The target was a HicA family addiction module toxin.

Target (residues written without a prefix): MKVKQFIQKLRKVGVEIVEGRGKGGHVLAKYNGKQTTIPIHGDADMGNIFLKKICKQLGIKFEDI

Starting antibody Fv (heavy chain H:, light chain L:, each numbered sequentially): VH: QVQLVQSGAEVKKPGSSVKVSCKASGGSLSTTPVSWVRQAPGQGLEWMGWIYATVDYANYAQKFQGRVIITADESSNTAYMELNSLKSEDTAVYYCAKAPGFSEEEEYEDVGGALAIWGQGTMVTVSS VL: DIVLTQTPLSLPVSLGDQASISCRSSQSLLLSDGTNSLHWYLQKPGQSPKLLIYKASNRLSGVPDRFSGSGSGTDFTLKISRVEAEDLGVYFCSQVSSTFRTTFGAGTKLELK

Structure prediction before any mutation:
């Protein structure tokens, strides 16, 4: 799954996505008092292991998105 | 802006291991990946891998897969690179480097993963 | 793996000369957002590398305007309009993949004749 598709799925389950003051590159994901940055540069594809670790950091099951 | 300060020079014997530290100050290490890059004397730059500290996830260049371990400790704002089974050809300066981090407050240039911030380098000498 | 080929490997110049350094990629570096993931660094003797140009043509803040980058896809060029003593050193091109994996060219040594 590409990172941009993953972010769209996070939005659908209620994750807040915050852009920084830079010209892109990363976003901040916030959910239930937890947060992490997610790379959005280009057509980033970090693999499902990375995406599962993002979900774990946010307290979300990867299979639920 | 983030500054990266590395541990001091080391002299190692073949077959041993080295662990180099990279401490960030003036900002969080966690907002973009930390890369490790080495340079043998008189030679070019060689990317070894990176770590995304927030999620404790590392990615390695194929050449170093199985010999390098890249870790991070968010509480001390420090990344580490450990290289095992050292050989004389591992003699090099080892750098940590990263792109500018995410910020809600400061404007920063999106350099597209380019390494804008570099540590001072750590000389590792492998000799008998 | 993406291979970057720099030419020349050594570039002797006089101060005030124009210098031109080529970087050719084995694969296109053009990303889906229309940018090229090709970057240029200068390493002066005894120093860490410094980023000069990012995304093929963008000067990092503080880099003099005598430096310019151009090209797209597989062929890229760094030009210095008037070489100064502080510009001497080794220039590296670099690419960053969609998985943030990085490779470097072999370097071009800019040195006085």
């Amino acid at each position: 799954m590409k990172v941009k598709q993953f972010i769209q799925k996070l939005r659908k389950v209620g994750v807040e996505i915050v852009e920084g003051r830079g010209k892109g590159g990363h976003v901040l994901a916030k959910y239930n008092g937890k947060q992490t940055t997610i790379p959005i540069h280009g057509d980033a594809d970090m693999g499902n292991i990375f995406l599962k670790k993002i979900c774990k950091q946010l307290g979300i099951k990867f299979e639920d998105i | 802006q983030v500054q990266l300060v590395q541990s001091g020079a080391e002299v190692k014997k073949p077959g041993s291991s080295v662990k180099v530290s990279c401490k960030a100050s003036g900002g969080s290490l966690s907002t973009t990946p930390v890369s490790w890059v080495r340079q043998a004397p008189g030679q070019g730059l060689e990317w070894m891998g990176w770590i995304y500290a927030t999620v404790d996830y590392a990615n390695y260049a194929q050449k170093f897969q199985g010999r390098v371990i890249i870790t991070a400790d968010e509480s001390s704002n420090t990344a580490y690179m450990e290289l095992n089974s050292l050989k004389s050809e591992d003699t090099a300066v080892y750098y940590c480097a990263k792109a500018p981090g995410f910020s809600e407050e400061e404007e920063y240039e999106d350099v597209g993963g380019a390494l804008a911030i570099w540590g001072q380098g750590t000389m590792v000498t492998v000799s008998s | 793996d993406i291979v970057l080929t720099q030419t020349p490997l050594s570039l002797p110049v006089s101060l005030g000369d124009q210098a031109s350094i080529s970087c050719r990629s084995s694969q296109s570096l053009l990303l889906s957002d229309g940018t090229n993931s090709l970057h240029w660094y200068l390493q002066k003797p005894g120093q860490s590398p410094k980023l000069l140009i990012y995304k093929a043509s963008n000067r990092l803040s503080g880099v003099p305007d005598r430096f310019s980058g151009s090209g797209s896809g597989t062929d890229f060029t760094l030009k210095i309009s008037r070489v100064e003593a502080e510009d001497l050193g080794v220039y590296f091109c670099s690419q960053v993949s969609s998985t943030f994996r990085t490779t470097f060219g072999a370097g071009t040594k800019l040195e006085l004749k």

The structures were computed rather than measured, so read every effect on binding as a prediction.

## Design 1: H:Tyr57Glu and H:Tyr108Phe

H:Tyr57 in CDR-H2 lay against the target's helical residues Ile49, Phe50 and Lys53, while H:Tyr108 in CDR-H3 hydrogen-bonded to the Gly24 backbone. The predicted effect of the pair was to reduce binding, so the starting design remained the current lead.

No reliable pose emerged. Glutamate probably suited the greasy helix surface poorly, and phenylalanine lacks a hydrogen-bonding hydroxyl, but the two effects could not be separated.

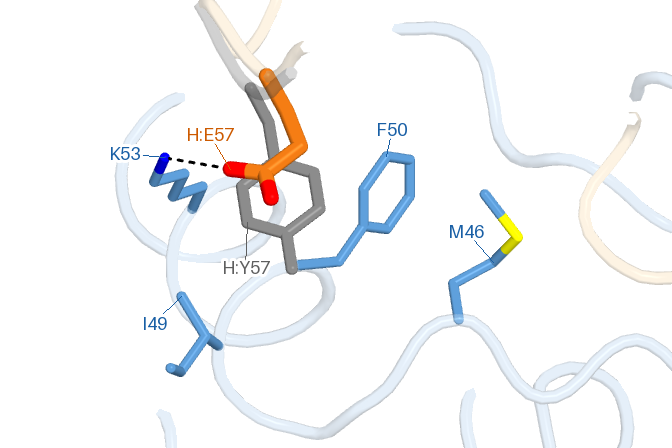
H:Tyr57Glu near Met46, Ile49, Phe50 and Lys53, with the old side chain gray, the new one orange and target residues blue. Here and below, any dashes link polar atoms that lie close in one sampled model; the text counts only contacts that most of the models share.

## Design 2: H:Tyr52His and H:Phe102Trp

H:Tyr52 in CDR-H2 touched His26, Pro39 and Phe50, and hydrogen-bonded to His26 and the Thr37 backbone. H:Phe102 in CDR-H3 covered Glu19, Gly20, His26, Val27, Leu28 and Thr37. This variant was predicted to bind more avidly and became the current lead.

H:His52 kept Phe50 and the backbone bond, adding a bond to the Thr37 side chain but leaving His26 and Pro39. H:Trp102 reached Val18 while giving up Val27 and Thr37. A compact polar ring at 52 and a broader one at 102 may have fitted better, though neither earned the credit alone.

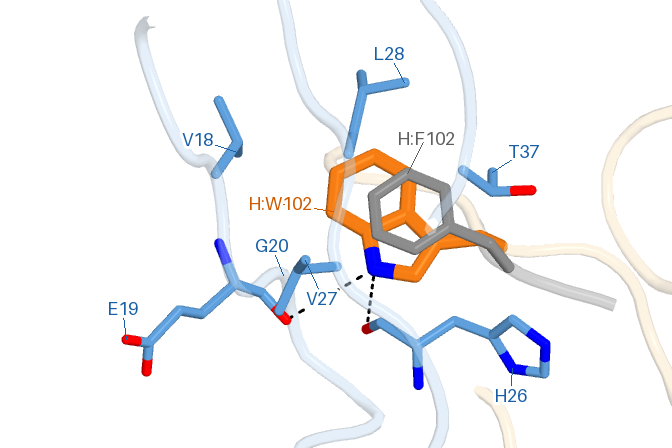
H:Phe102Trp with Val18, Glu19, Gly20, His26, Val27, Leu28 and Thr37.

## Design 3: H:Thr32Ser

H:Thr32 in CDR-H1 rested on His26. With serine, the binder was expected to bind more tightly, and the edit was carried forward.

Serine still touched His26. H:Trp102 gained a hydrogen bond to the Val18 backbone, and H:Ser103 regained a backbone bond to Arg21 lost in design 2, although the light chain shed some contacts at His41 and Gly42. Removing a methyl group may have let CDR-H3 settle more snugly.

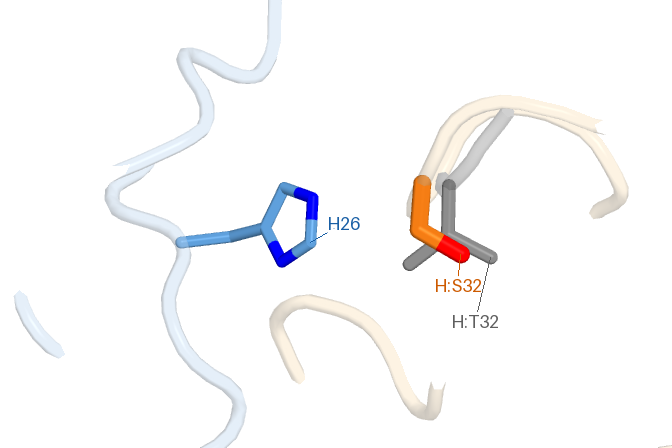
H:Thr32Ser beside His26.

## Design 4: H:Ser32Thr and H:His52Arg

H:Ser32 touched His26, while H:His52 met Phe50 and bonded to the Thr37 backbone. These edits sharply reduced predicted binding and were dropped.

The model found no convincing pose. Threonine at 32 had been compatible with a pose earlier, so arginine was the likelier main problem: a long, charged chain where compact rings had fitted.

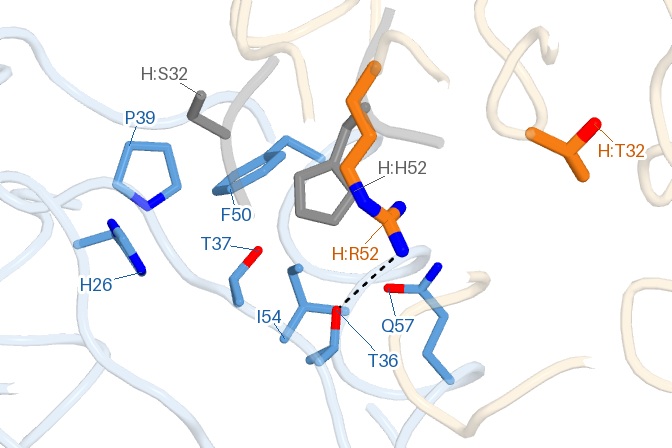
H:His52Arg and H:Ser32Thr among His26, Thr36, Thr37, Pro39, Phe50, Ile54 and Gln57.

## Design 5: H:Pro100Lys and L:Leu31Tyr

H:Pro100 in CDR-H3 grazed His26, and L:Leu31 in CDR-L1 grazed Gly42. The variant was predicted to bind about as avidly as the current lead, which stayed.

Lysine remained marginal, while tyrosine lay against Gly42 and Asp43. Extra contact with this polar loop apparently added little, unless the edits offset each other.

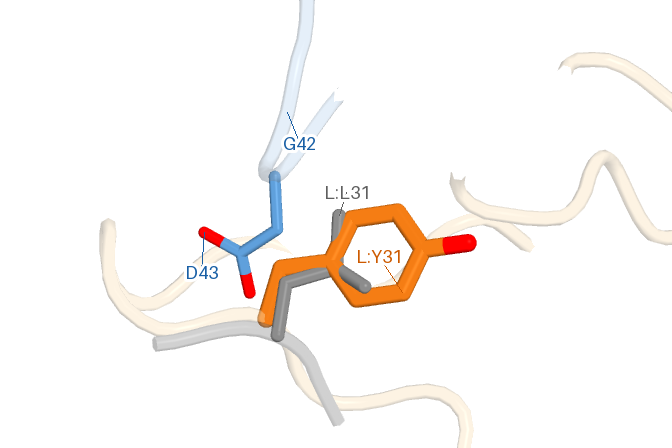
L:Leu31Tyr beside Gly42 and Asp43.

## Design 6: L:Leu31Lys and L:Ser97Leu

L:Leu31 only brushed Gly42, whereas L:Ser97 in CDR-L3 hydrogen-bonded to His41 through its backbone. With both edits, the binder was expected to bind less tightly, and neither was kept.

Lysine bonded to the His41 backbone, but L:Leu97 made no lasting contact, and L:Ser32 lost its packing on Asp43. The bulkier leucine may have shifted CDR-L3, though lysine could also have contributed.

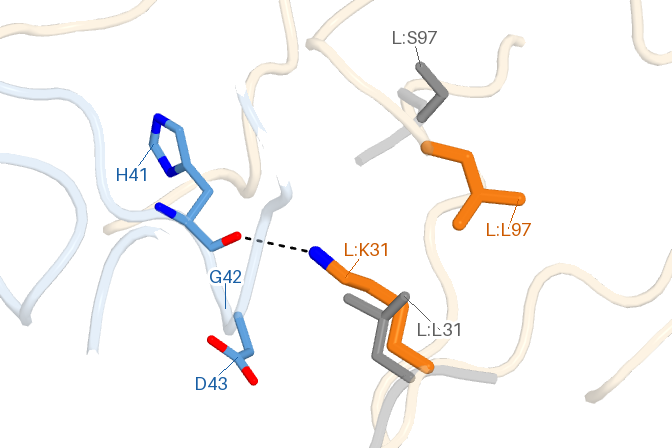
L:Leu31Lys and L:Ser97Leu near His41, Gly42 and Asp43.

## Design 7: H:Val55Tyr

H:Val55 in CDR-H2 nestled among Phe50, Lys53, Ile54 and Gln57. Tyrosine caused a large drop in predicted binding and was rejected.

No dependable pose was obtained. Valine probably already filled this hollow on the helix, leaving no room for an aromatic ring.

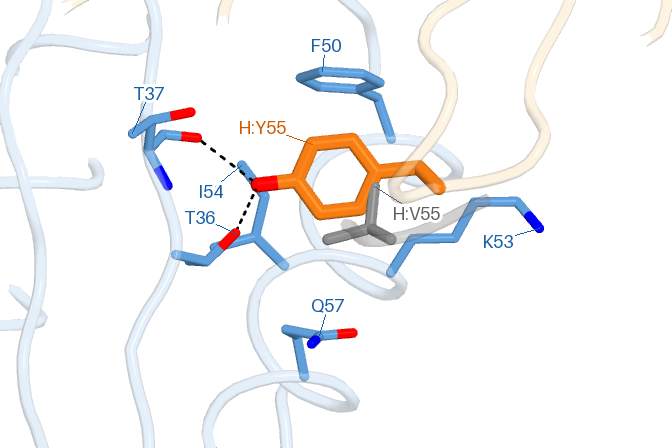
H:Val55Tyr with Thr36, Thr37, Phe50, Lys53, Ile54 and Gln57.

## Design 8: H:Gly101Tyr

H:Gly101 in CDR-H3 made only glancing contact with His26. The variant was predicted to bind less avidly than the current lead and was set aside.

Tyrosine found no steady partner. Despite some gains elsewhere, H:Ser32 lost His26, and H:Trp102 lost Val27 and its Val18 backbone bond. Glycine's small size or flexibility probably helped position the neighboring tryptophan.

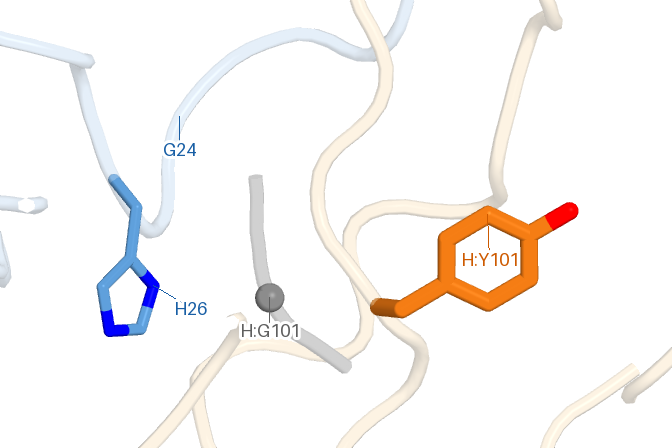
H:Gly101Tyr near Gly24 and His26.

## Design 9: H:Glu107Gln

H:Glu107 in CDR-H3 skimmed Arg21. With glutamine, the binder was expected to bind about as tightly, so the current lead was unchanged.

Glutamine packed against Arg21, suggesting that a negative charge here was dispensable, even beside an arginine.

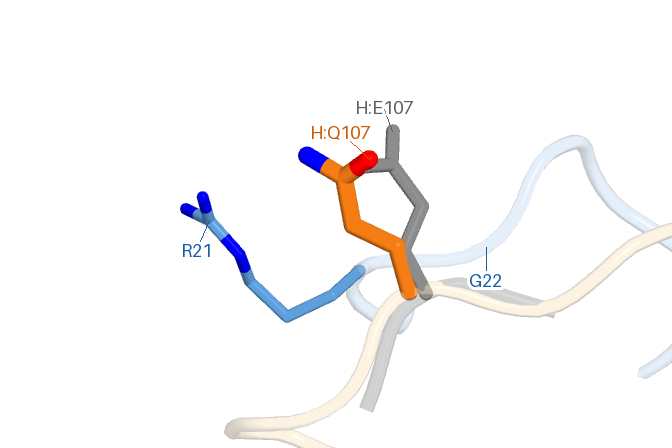
H:Glu107Gln beside Arg21 and Gly22.

## Design 10: H:Pro33Leu

H:Pro33 in CDR-H1 lightly touched His26. Leucine improved predicted binding, and this design became the current lead.

The new side chain only grazed Met46. L:Ser32 exchanged packing on Asp43 for a backbone hydrogen bond to it, and H:Asp56 lost a bond to Lys53. These contacts did not clearly explain the gain; removing proline's constraint may have let the loop relax.

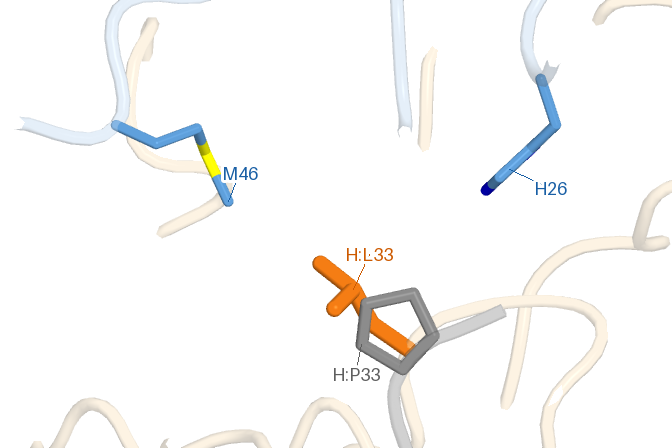
H:Pro33Leu near His26 and Met46.

## Design 11: H:Gly113Glu and L:Phe100Tyr

H:Gly113 in CDR-H3 brushed His41, and L:Phe100 in CDR-L3 packed against Pro39, His41, Ala44 and Met46. The variant was predicted to bind about as avidly as the current lead and was not adopted.

Glutamate only skirted Gly25, His26 and His41. Tyrosine kept Pro39, Ala44 and Met46 and bonded to the His41 backbone, so either ring seemed able to cover this patch.

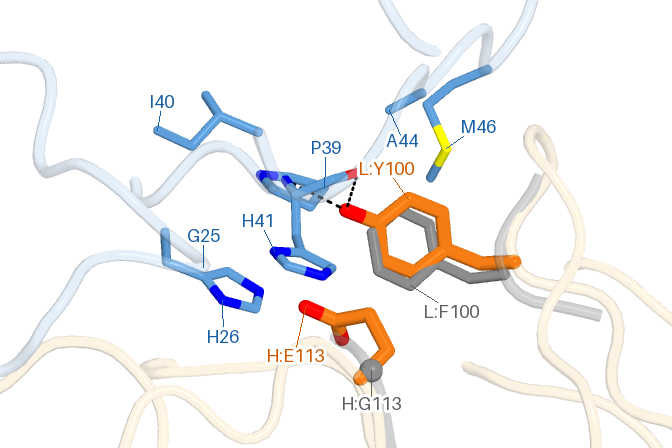
L:Phe100Tyr and H:Gly113Glu with Gly25, His26, Pro39, His41, Ala44 and Met46.

## Design 12: H:Ala116Ser

H:Ala116 in CDR-H3 had no persistent target contact. With serine, the binder was expected to bind just as tightly, and alanine stayed.

Serine also remained clear of the target, which probably left its hydroxyl nothing to contribute.

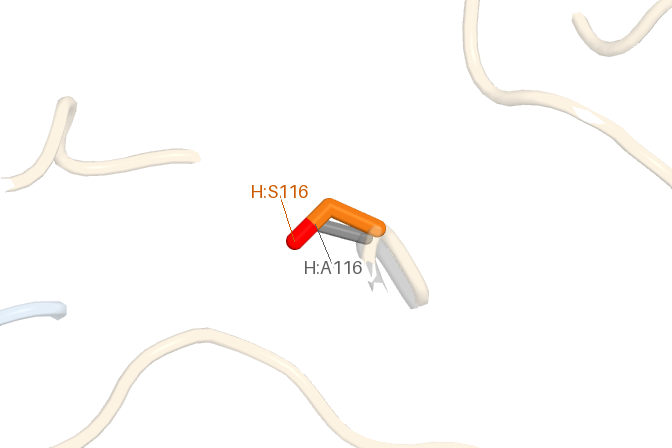
H:Ala116Ser, with no target residue close enough to show.

## Design 13: H:Ala99Pro

H:Ala99, at the base of CDR-H3, did not consistently reach the target. Proline did essentially nothing to predicted binding and was not carried forward.

It grazed Gly24 and His26. H:Leu33 gained contacts with His26 and Pro39, while H:Asp110 lost Gly24 and L:Phe100 lost Ala44. The small gains and losses may have balanced.

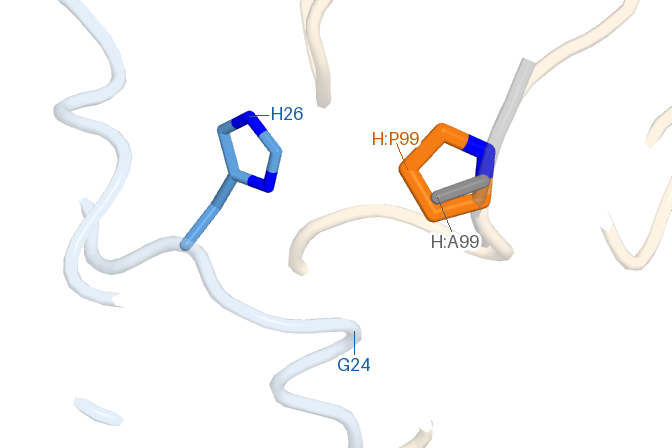
H:Ala99Pro near Gly24 and His26.

## Design 14: H:Thr54Ser

H:Thr54 in CDR-H2 sat against Thr36 on a strand and Gln57 on the helix. The serine variant was predicted to bind less avidly, so threonine stayed.

Serine hydrogen-bonded to Thr36 but no longer packed against either residue. Threonine's methyl group probably filled space that mattered more than the new bond.

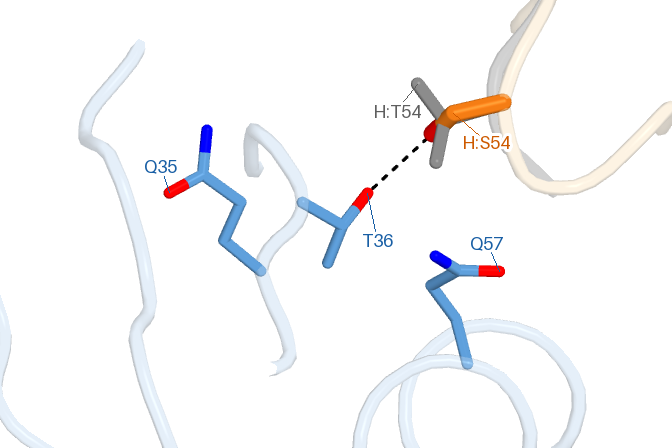
H:Thr54Ser with Gln35, Thr36 and Gln57.

## Design 15: H:Trp102Tyr

H:Trp102 covered Val18, Glu19, Gly20, His26, Val27 and Leu28, and bonded to the backbones of Val18 and Glu19. With tyrosine, the binder was expected to bind about as tightly, and the current lead held.

Tyrosine lost those bonds and His26 but kept the remaining packing, while H:Ser103 gained a backbone bond to Gly22. Aromatic coverage seemed to matter more than tryptophan's particular hydrogen bonds.

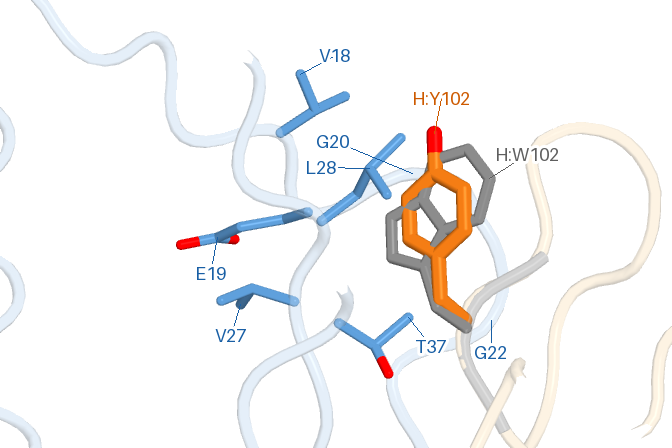
H:Trp102Tyr with Val18, Glu19, Gly20, Val27 and Leu28.

## Design 16: L:Val96Leu

L:Val96 in CDR-L3 made slight contact with His41. Leucine left predicted binding essentially unchanged and was not kept.

It packed on His41 and bonded to it through its backbone, and L:Ser37 also bonded to His41. Further contact with this loop again appeared to bring little.

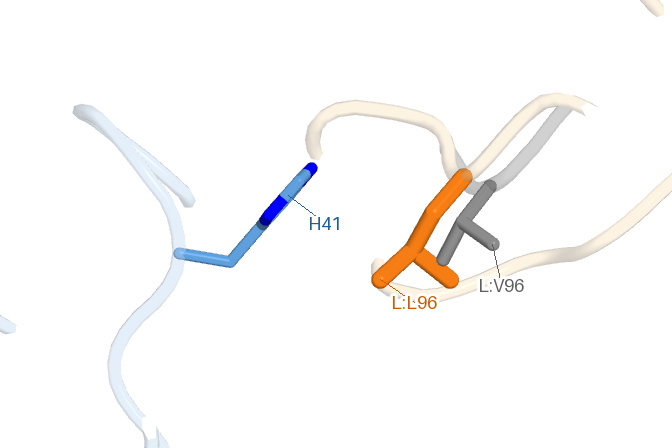
L:Val96Leu beside His41.

## The final design and what the predictions favored

Design 10 was the best overall, carrying H:Thr32Ser, H:Pro33Leu, H:Tyr52His and H:Phe102Trp. It had a confidently modeled interface and was predicted to bind far better than the starting antibody.

Final sequence: VH: QVQLVQSGAEVKKPGSSVKVSCKASGGSLSTSLVSWVRQAPGQGLEWMGWIHATVDYANYAQKFQGRVIITADESSNTAYMELNSLKSEDTAVYYCAKAPGWSEEEEYEDVGGALAIWGQGTMVTVSS VL: DIVLTQTPLSLPVSLGDQASISCRSSQSLLLSDGTNSLHWYLQKPGQSPKLLIYKASNRLSGVPDRFSGSGSGTDFTLKISRVEAEDLGVYFCSQVSSTFRTTFGAGTKLELK

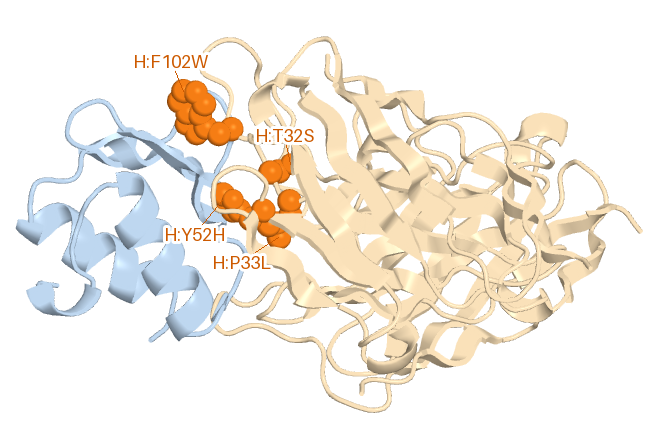
The final complex, with the target pale blue, the binder pale orange and side chains that differ from the start as orange spheres.

Against the target's helix and adjacent strand, the predictions favored a close fit from CDR-H2: a small hydrophobic valine at H:55, threonine with its methyl group at H:54, and a ring at H:52 that could hydrogen-bond to Thr37. Histidine at H:52 and tyrosine at H:57, over Ile49 and Phe50, were supported only by paired edits.

The Val18 to Leu28 region suited a broad aromatic at H:102, either tryptophan or tyrosine, with glycine preceding it. Near His26, serine was preferred to threonine at H:32, and leucine to proline at H:33. The Pro39 and Met46 patch accepted phenylalanine or tyrosine at L:100.

The predictions argued against bulk at H:55 or H:101 and against trimming H:54. Less certainly, they disfavored arginine at H:52, glutamate at H:57 and leucine at L:97. Extra contacts around Arg21 or His41 to Asp43 did not by themselves improve predicted binding.